The target is a DUF6894 domain-containing protein from Pseudomonadota.

Target sequence: MPRYFFHTQIGEDVISDPTGIELRDPDAAWEAARETIRAALRHPQDQARLMTACLVVADADGEVVLEFPFSEAVALPADGTPTRH

Starting nanobody (VHH), numbered sequentially along the chain: QVQLVESGGGLVQPGGSLRLSCAASGSISSSYAIGWYRQAPGKQRELVAHIIGEDLTRYADSVKGRFTISRDNAKNTVYLQMNSLKPEDTAVYYCNEVTLRQLLGGFDGEPDNGSWGQGTQVTVSS

Predicted starting complex, target first:
């Protein structure tokens, strides 16, 4: 399975993913990125900073396969929990 | 605040298996990223595995291939299946919600997760 690396860009800083995760394809990487962001946004002390952040997903060759702004993950309704209308 | 309670520890011989349970006092959504940590005598507490969502798992190199973290949302429980146990796996094991640094930056973050449960003792000895 391909390995994807989930780096977080927050302003001028980058939090690097040193190990990555093996996932079947880029669609699985997109879902993993969304789940990662939603879990990160449970940390209230950094929420304002995180809302300007972007998860940058790269493959093993270093090619960026997707960029997922944290603000976009909050806008999506499908997190597996009941939500308001 | 959801409370997490560890159980399932015990005394086992090298090569043996144990399954630890991390039971939540309330409903945990898939947004809770839960980790298992361990603290051996005289050492700092370290993250050994975590799970994000339903099945997005990561493992410390020292346990990769031997430990499996999983979650059962119907039971509000996260499990750590520990196989091929070694004496160096002897520790008190704890579960907790992972910190932001641990979630995003892997296993090199400080284990400063706020409050901790009592843990469950795992002893691997002949």
């Amino acid at each position: 399975m391909p390995r994807y690396f989930f780096h977080t860009q927050i302003g001028e800083d980058v939090i690097s993913d040193p190990t990555g995760i093996e996932l079947r394809d880029p669609d699985a990487a997109w879902e993993a990125a969304r789940e990662t962001i939603r879990a990160a946004l449970r940390h209230p002390q950094d929420q304002a900073r995180l809302m300007t952040a972007c998860l940058v997903v790269a493959d093993a060759d270093g090619e960026v396969v997707l960029e997922f702004p944290f603000s976009e993950a909050v806008a999506l309704p499908a997190d597996g929990t009941p939500t308001r209308h | 605040q959801v409370q997490l309670v560890e159980s399932g520890g015990g005394l086992v011989q090298p090569g043996g298996s144990l399954r630890l349970s991390c039971a939540a006092s309330g409903s945990i959504s898939s947004s809770y990223a839960i980790g298992w940590y361990r603290q051996a005598p005289g050492k700092q507490r370290e993250l050994v595995a975590h799970i994000i969502g339903e099945d997005l798992t990561r493992y410390a190199d020292s346990v990769k291939g031997r430990f499996t973290i999983s979650r059962d949302n119907a039971k509000n429980t996260v499990y750590l299946q520990m196989n091929s146990l070694k004496p160096e796996d002897t520790a008190v094991y704890y579960c907790n919600e992972v910190t932001l640094r641990q979630l995003l930056g892997g296993f090199d973050g400080e284990p400063d997760n706020g409050s901790w449960g009592q843990g469950t003792q795992v002893t691997v000895s002949s």

All structures and binding effects described here are computed predictions, not measurements.

## Variant 1: G53F+E97D

The starting nanobody is the first parent sequence. Its G53, in CDR2, grazes target E35, while E97, in CDR3, forms a salt bridge with target R42. If G53F+E97D is made, the binder is predicted to bind far worse. No reliable complex emerges, so the cause must be inferred: phenylalanine may crowd the target helix, or the shorter aspartate may fall short of the arginine.

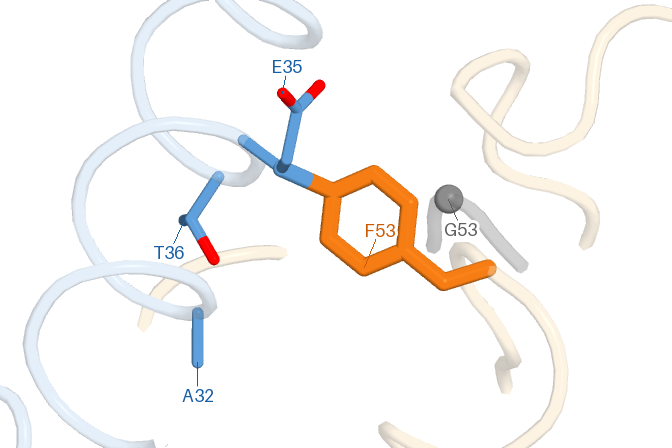
G53F, with the old residue in gray, the new one in orange, and target A32, E35 and T36 in blue. In every panel, a dashed line is a polar contact in that particular model; some don't hold up in repeat predictions, and the text doesn't count them.

## Variant 2: G53H+L104V

Binder G53 now changes along with L104, a CDR3 residue resting on target strand residues T8 and I15. The predicted effect on binding is strongly unfavorable, and the binder has no dependable placement. Position 53 may lack room for a ring, though valine could also leave a gap against the strands.

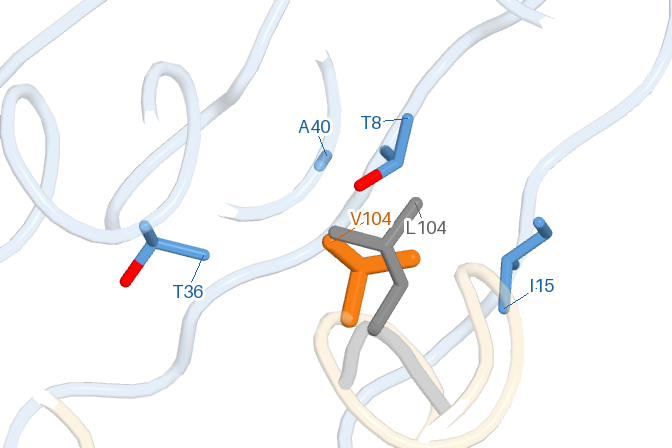
L104V beside target T8, I15, T36 and A40.

## Variant 3: A33G+T99I+G105K

These binder residues make only glancing contacts: A33 in CDR1 with target A39, and T99 and G105 in CDR3 with target H43 and S16/P18, respectively. It would seem that the replacements leave predicted affinity far lower. The bound arrangement is uncertain. Adding or removing glycine alters backbone freedom, so loop shape may matter more here than direct contact.

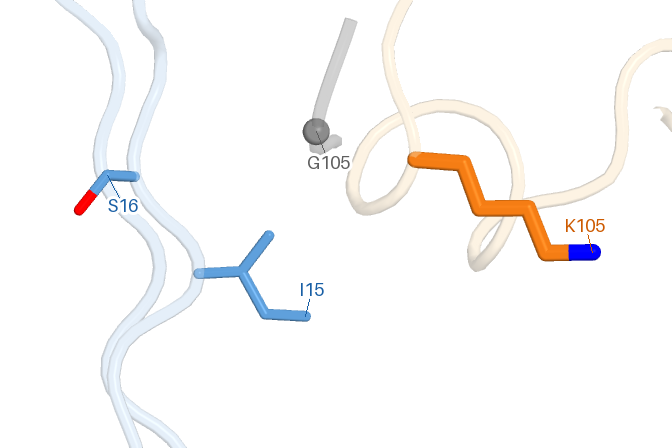
G105K overlaid on the parent's pose, near target I15 and S16.

## Variant 4: T57V

Binder T57, in CDR2, only brushes target I21. According to the structural model, T57V increases binding, and it joins the parent sequence.

Valine touches I21 just as lightly. Elsewhere, binder L56 loses its packing against that residue, and binder V98 loses a backbone hydrogen bond to target H43. The contacts do not explain the gain, though valine's preference for an extended backbone might contribute.

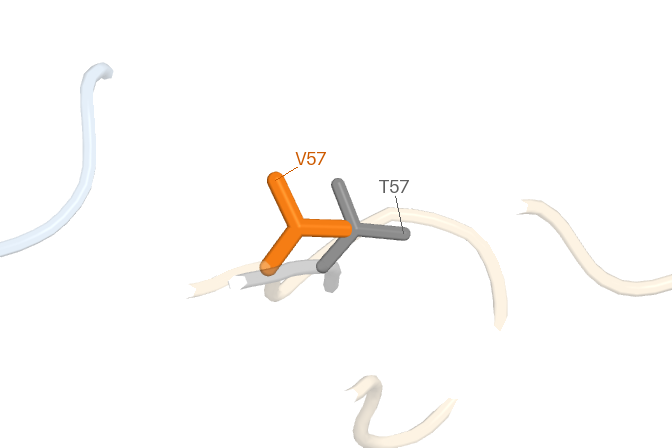
T57V, with no target residue close enough to be drawn.

## Variant 5: R58I

Binder R58, in CDR2, makes a salt bridge with target D17 and lies against target I21. Benchmarked against the parent sequence, R58I ranks far lower for predicted binding, with no credible docking arrangement. As a lone replacement, it isolates the importance of this position. Isoleucine is hydrophobic but offers neither the reach nor the positive charge that this target loop probably requires.

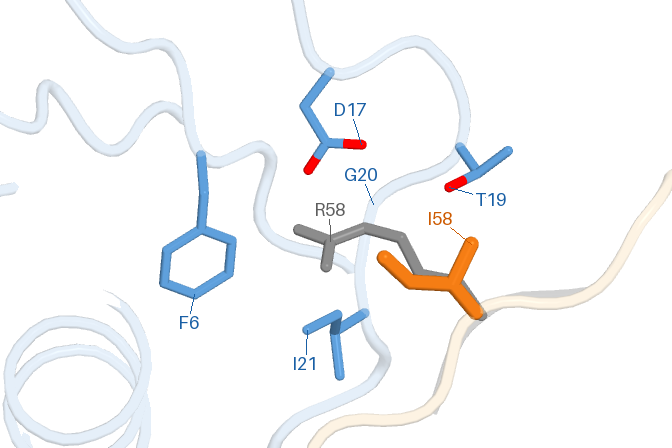
R58I overlaid on the parent's pose, with target F6, D17, T19 and I21.

## Variant 6: L100V+L103I

In CDR3, L100 contacts target A40, H43, D46 and L50, while L103 covers target A39 and A40. What this pair does, basically, is boost predicted binding, so both replacements are carried forward.

V100 keeps only target H43 and D46, and I103 keeps both alanines. A shorter list of partners need not mean a poorer fit. Both new side chains branch next to the backbone and may steady the loop, but their contributions cannot be separated.

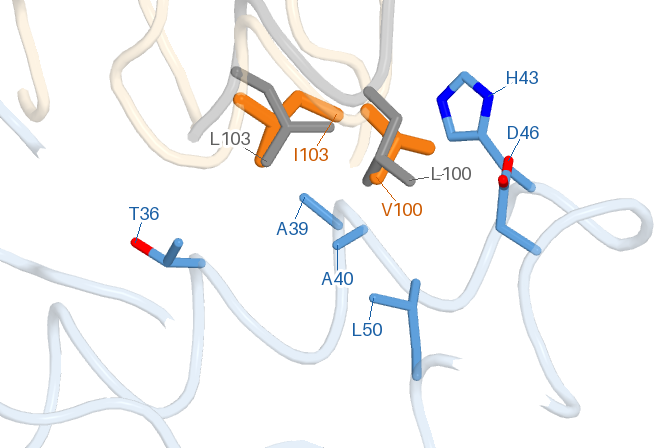
L100V+L103I among target A39, A40, H43, D46 and L50.

## Variant 7: S30N+I52W+L56S

Binder S30, in CDR1, has no lasting target contact. In CDR2, I52 leans on target E35, and L56 at this stage meets target I21, A32 and E35. If these replacements are made, the binder is expected to bind far worse. Its position becomes uncertain, perhaps because tryptophan is too bulky beside the helix or serine gives up the leucine's hydrophobic packing.

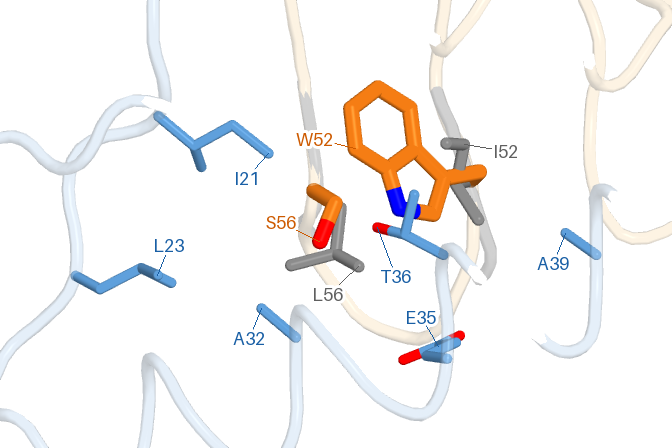
I52W+L56S overlaid on the parent's pose, near target I21, A32 and E35.

## Variant 8: R101Q+F107L

CDR3 residues R101 and F107 skim target I15 and T19, respectively. The computed effect of replacing both is essentially null, and the parent sequence is retained. The new residues make the same faint contacts, and binder L104 gains packing against target A40. Neither the charge at 101 nor the ring at 107 appears essential.

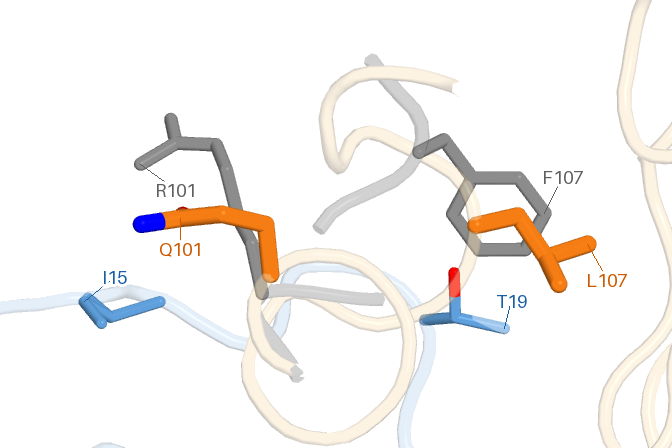
R101Q+F107L beside target I15 and T19.

## Variant 9: S31I

Binder S31, in CDR1, sits against target R42. It would seem that S31I leaves modelled affinity lower, so this variant is set aside. Isoleucine finds no steady partner, although neighboring Y32 gains a hydrogen bond to target E35 and packing against target A39. Losing the contact at position 31 may outweigh those additions.

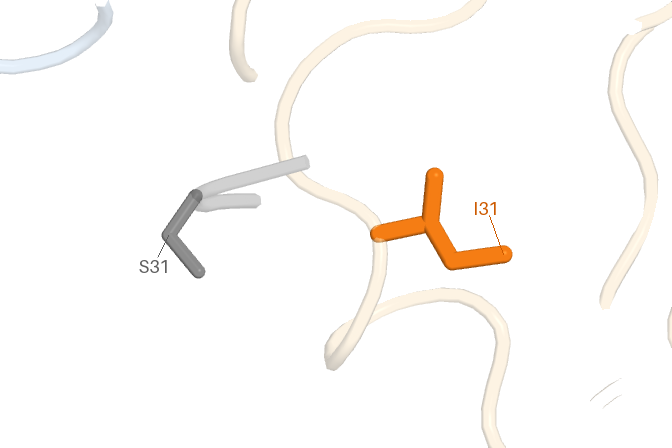
S31I, with the old binder overlaid on the new pose and no target residue close enough to be drawn.

## Variant 10: S31I+G106K+D112E

Binder S31, against target R42, is replaced again, now with G106 and D112, CDR3 residues that have no persistent target contact. According to the structural model, the combination increases binding. All three replacements enter the parent sequence.

K106 lies along target I15 and S16 and hydrogen-bonds to both the backbone and side chain of S16. Binder I31 and E112 have no steady partners, while Y32 again gains target E35 and A39. Since S31I alone is unfavorable, the lysine's new contacts are the likeliest explanation, though D112E may contribute.

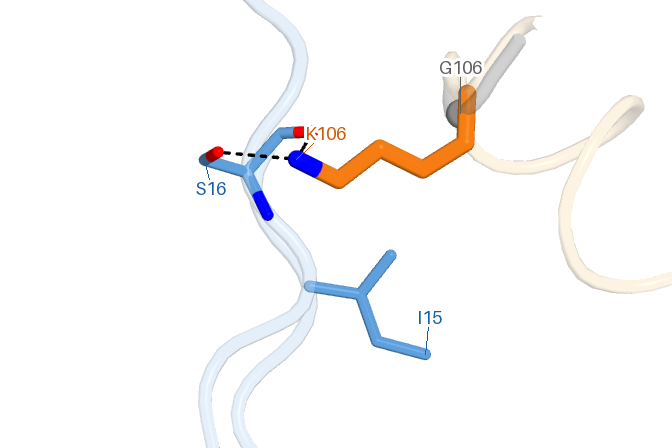
G106K beside target I15 and S16.

## Variant 11: Y32F+L56V+L104K

Binder Y32 now hydrogen-bonds to target E35 and rests on target A39 and R42. Binder L56 meets target I21 and A32, and L104 covers target T8 and I15. Against the parent sequence, this variant ranks far lower for predicted binding and yields no trustworthy complex. Plausible causes are the missing tyrosine hydroxyl, valine's shorter reach and a charge placed on a largely nonpolar patch.

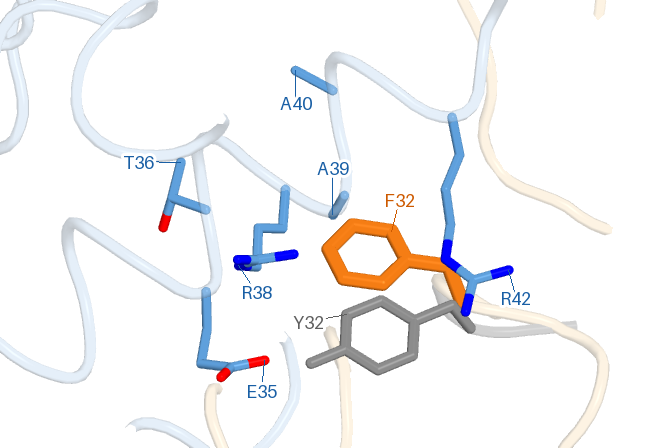
Y32F overlaid on the parent's pose, near target E35, A39 and R42.

## Variant 12: L56Y+R58K

Both CDR2 residues touch target I21. L56 also reaches target A32, while R58 contacts target T19 and pairs with target D17. In the model, what L56Y+R58K does is sharply reduce binding, leaving the geometry unresolved. Lysine preserves the charge but may not reproduce arginine's broad, flat hydrogen-bonding group. Alternatively, tyrosine may be too large at 56.

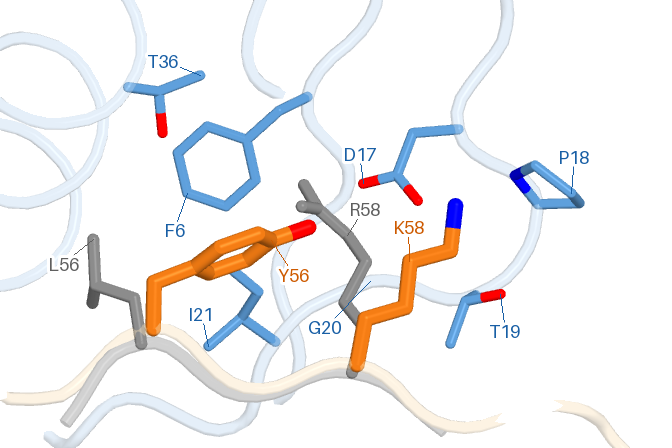
L56Y+R58K overlaid on the parent's pose, near target D17, T19 and I21.

## Variant 13: L56I+R58F+V100T

The same CDR2 pair around target I21 changes together with binder V100, which adjoins target H43 and D46. If all three replacements are made, predicted binding is far worse, with no convincing bound structure. Phenylalanine cannot form the salt bridge to target D17, a likely cause given R58I. Altered branching at 56 and added polarity at 100 may also hurt.

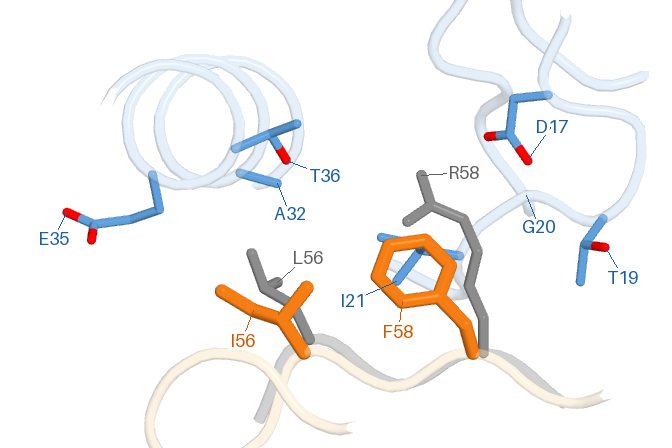
L56I+R58F overlaid on the parent's pose, near target D17, I21 and A32.

## Variant 14: Y32H+I103F

Binder Y32 and I103 share a target helix, the first at E35, A39 and R42, the second at A39 and A40. The expected effect of replacing them is strongly unfavorable, and the new contacts cannot be assigned. Histidine may not reach the glutamate, and phenylalanine may fit poorly over the alanines.

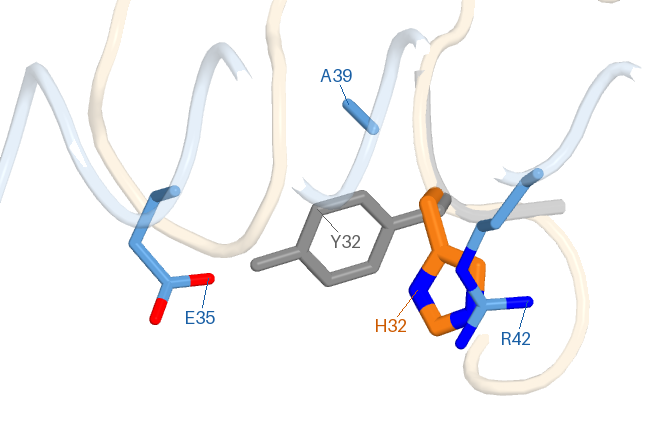
Y32H overlaid on the parent's pose, with target E35, A39 and R42.

## Variant 15: R101W+L104Y+G105N

In CDR3, L104 rests on target T8 and I15, R101 grazes target I15, and G105 skirts the target loop from D17 to T19. It would seem that enlarging all three leaves computed affinity far lower. With no reliable pose to inspect, crowding against the strands and loss of glycine's flexibility both remain possible.

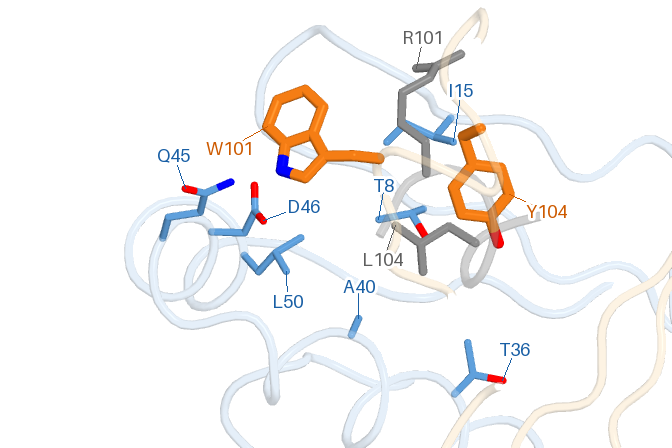
R101W+L104Y overlaid on the parent's pose, near target T8, I15, A40 and L50.

## Variant 16: Y32F+L104F

This variant removes the hydroxyl from binder Y32, the hydrogen-bond partner of target E35, and enlarges binder L104 over target T8 and I15. According to the structural model, it greatly decreases binding, and the binder's placement is doubtful. Every variant that replaces Y32 or L104 has fared badly so far, suggesting a close fit at each, although none changes either residue alone.

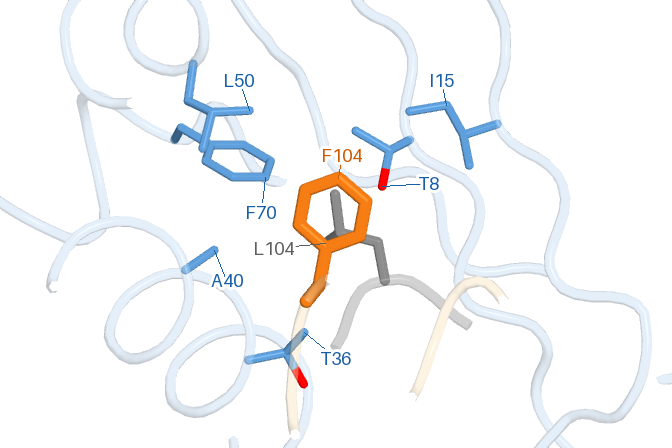
L104F among target T8, I15, T36, A40, L50 and F70.

## Variant 17: Y32E+R58H

Binder Y32 and R58 each engage an acidic target residue, E35 and D17 respectively. Compared with the parent sequence, Y32E+R58H ranks far lower for predicted binding, and no well-defined complex results. Glutamate may repel target E35, while histidine, short and mostly neutral, is probably a poor salt-bridge partner.

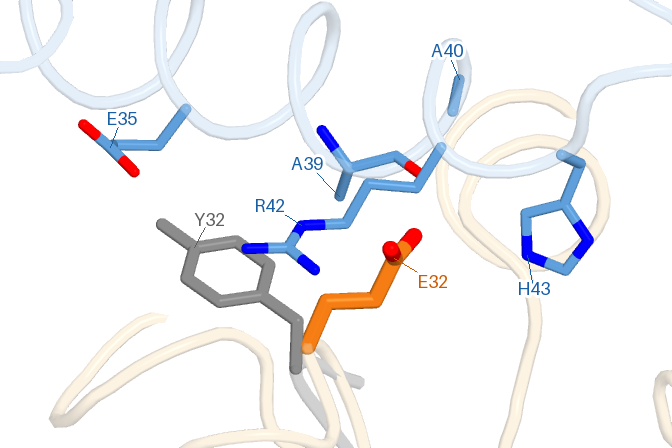
Y32E overlaid on the parent's pose, near target E35, A39 and R42.

## Variant 18: V57T+I103L+F107D

Two replacements restore starting residues: binder V57 lightly touches target G20 and I21, and I103 covers target A39 and A40. The third alters binder F107, at the edge of target T19. What they do together is greatly reduce predicted binding, with no dependable pose. The reversions may undo earlier gains. Leucine appears tolerated at 107, but aspartate brings a negative charge near the loop carrying target D17.

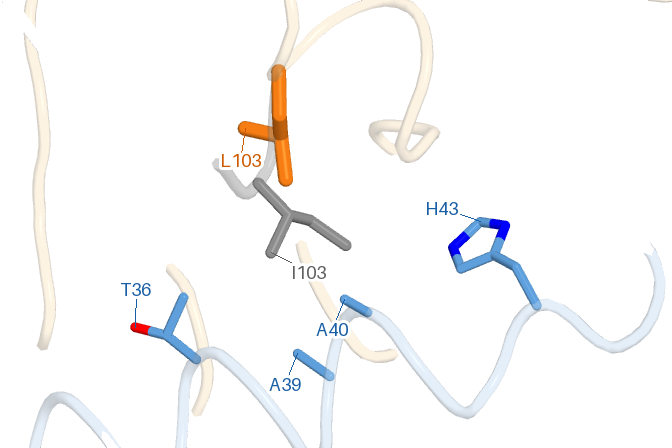
I103L overlaid on the parent's pose, with target T36, A39, A40 and H43.

## The final design

The best design is variant 10, which carries S31I+T57V+L100V+L103I+G106K+D112E. It is predicted to bind far better than the starting nanobody, and its interface is modelled with confidence.

Final sequence: QVQLVESGGGLVQPGGSLRLSCAASGSISSIYAIGWYRQAPGKQRELVAHIIGEDLVRYADSVKGRFTISRDNAKNTVYLQMNSLKPEDTAVYYCNEVTVRQILGKFDGEPENGSWGQGTQVTVSS

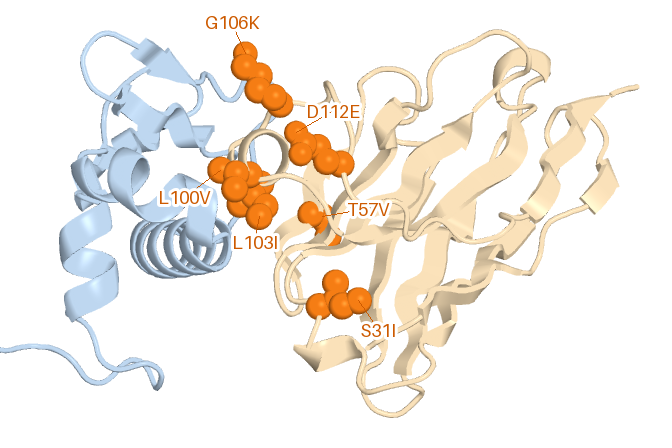
The final complex, with the target in pale blue, the binder in pale orange and side chains that differ from the start as orange spheres.

The predictions favor a binder that combines compact hydrophobic packing with a few well-placed polar contacts. The clearest requirement is arginine at 58, pairing with target D17 and lying against target T19 and I21. Tyrosine at 32 supplies a ring for target A39 and R42 and a hydrogen bond to target E35. Lysine at 106 extends the interface to target I15 and S16.

Aliphatic side chains are favored for the remaining packing: leucine at 56 for target I21 and A32, valine at 100 for target H43 and D46, isoleucine at 103 for target A39 and A40, and leucine at 104 for target T8 and I15. Valine at 57 helps despite minimal contact. Binder framework residue K64 sits near the like-charged target R3, a possible liability that remains untested.

The predictions disfavor replacing binder R58 or Y32, adding rings at 53, 56, 103 or 104, and putting polar or charged side chains at the aliphatic positions. Apart from R58I, those warnings rest on combined replacements, so they apply more firmly to the combinations than to any single residue.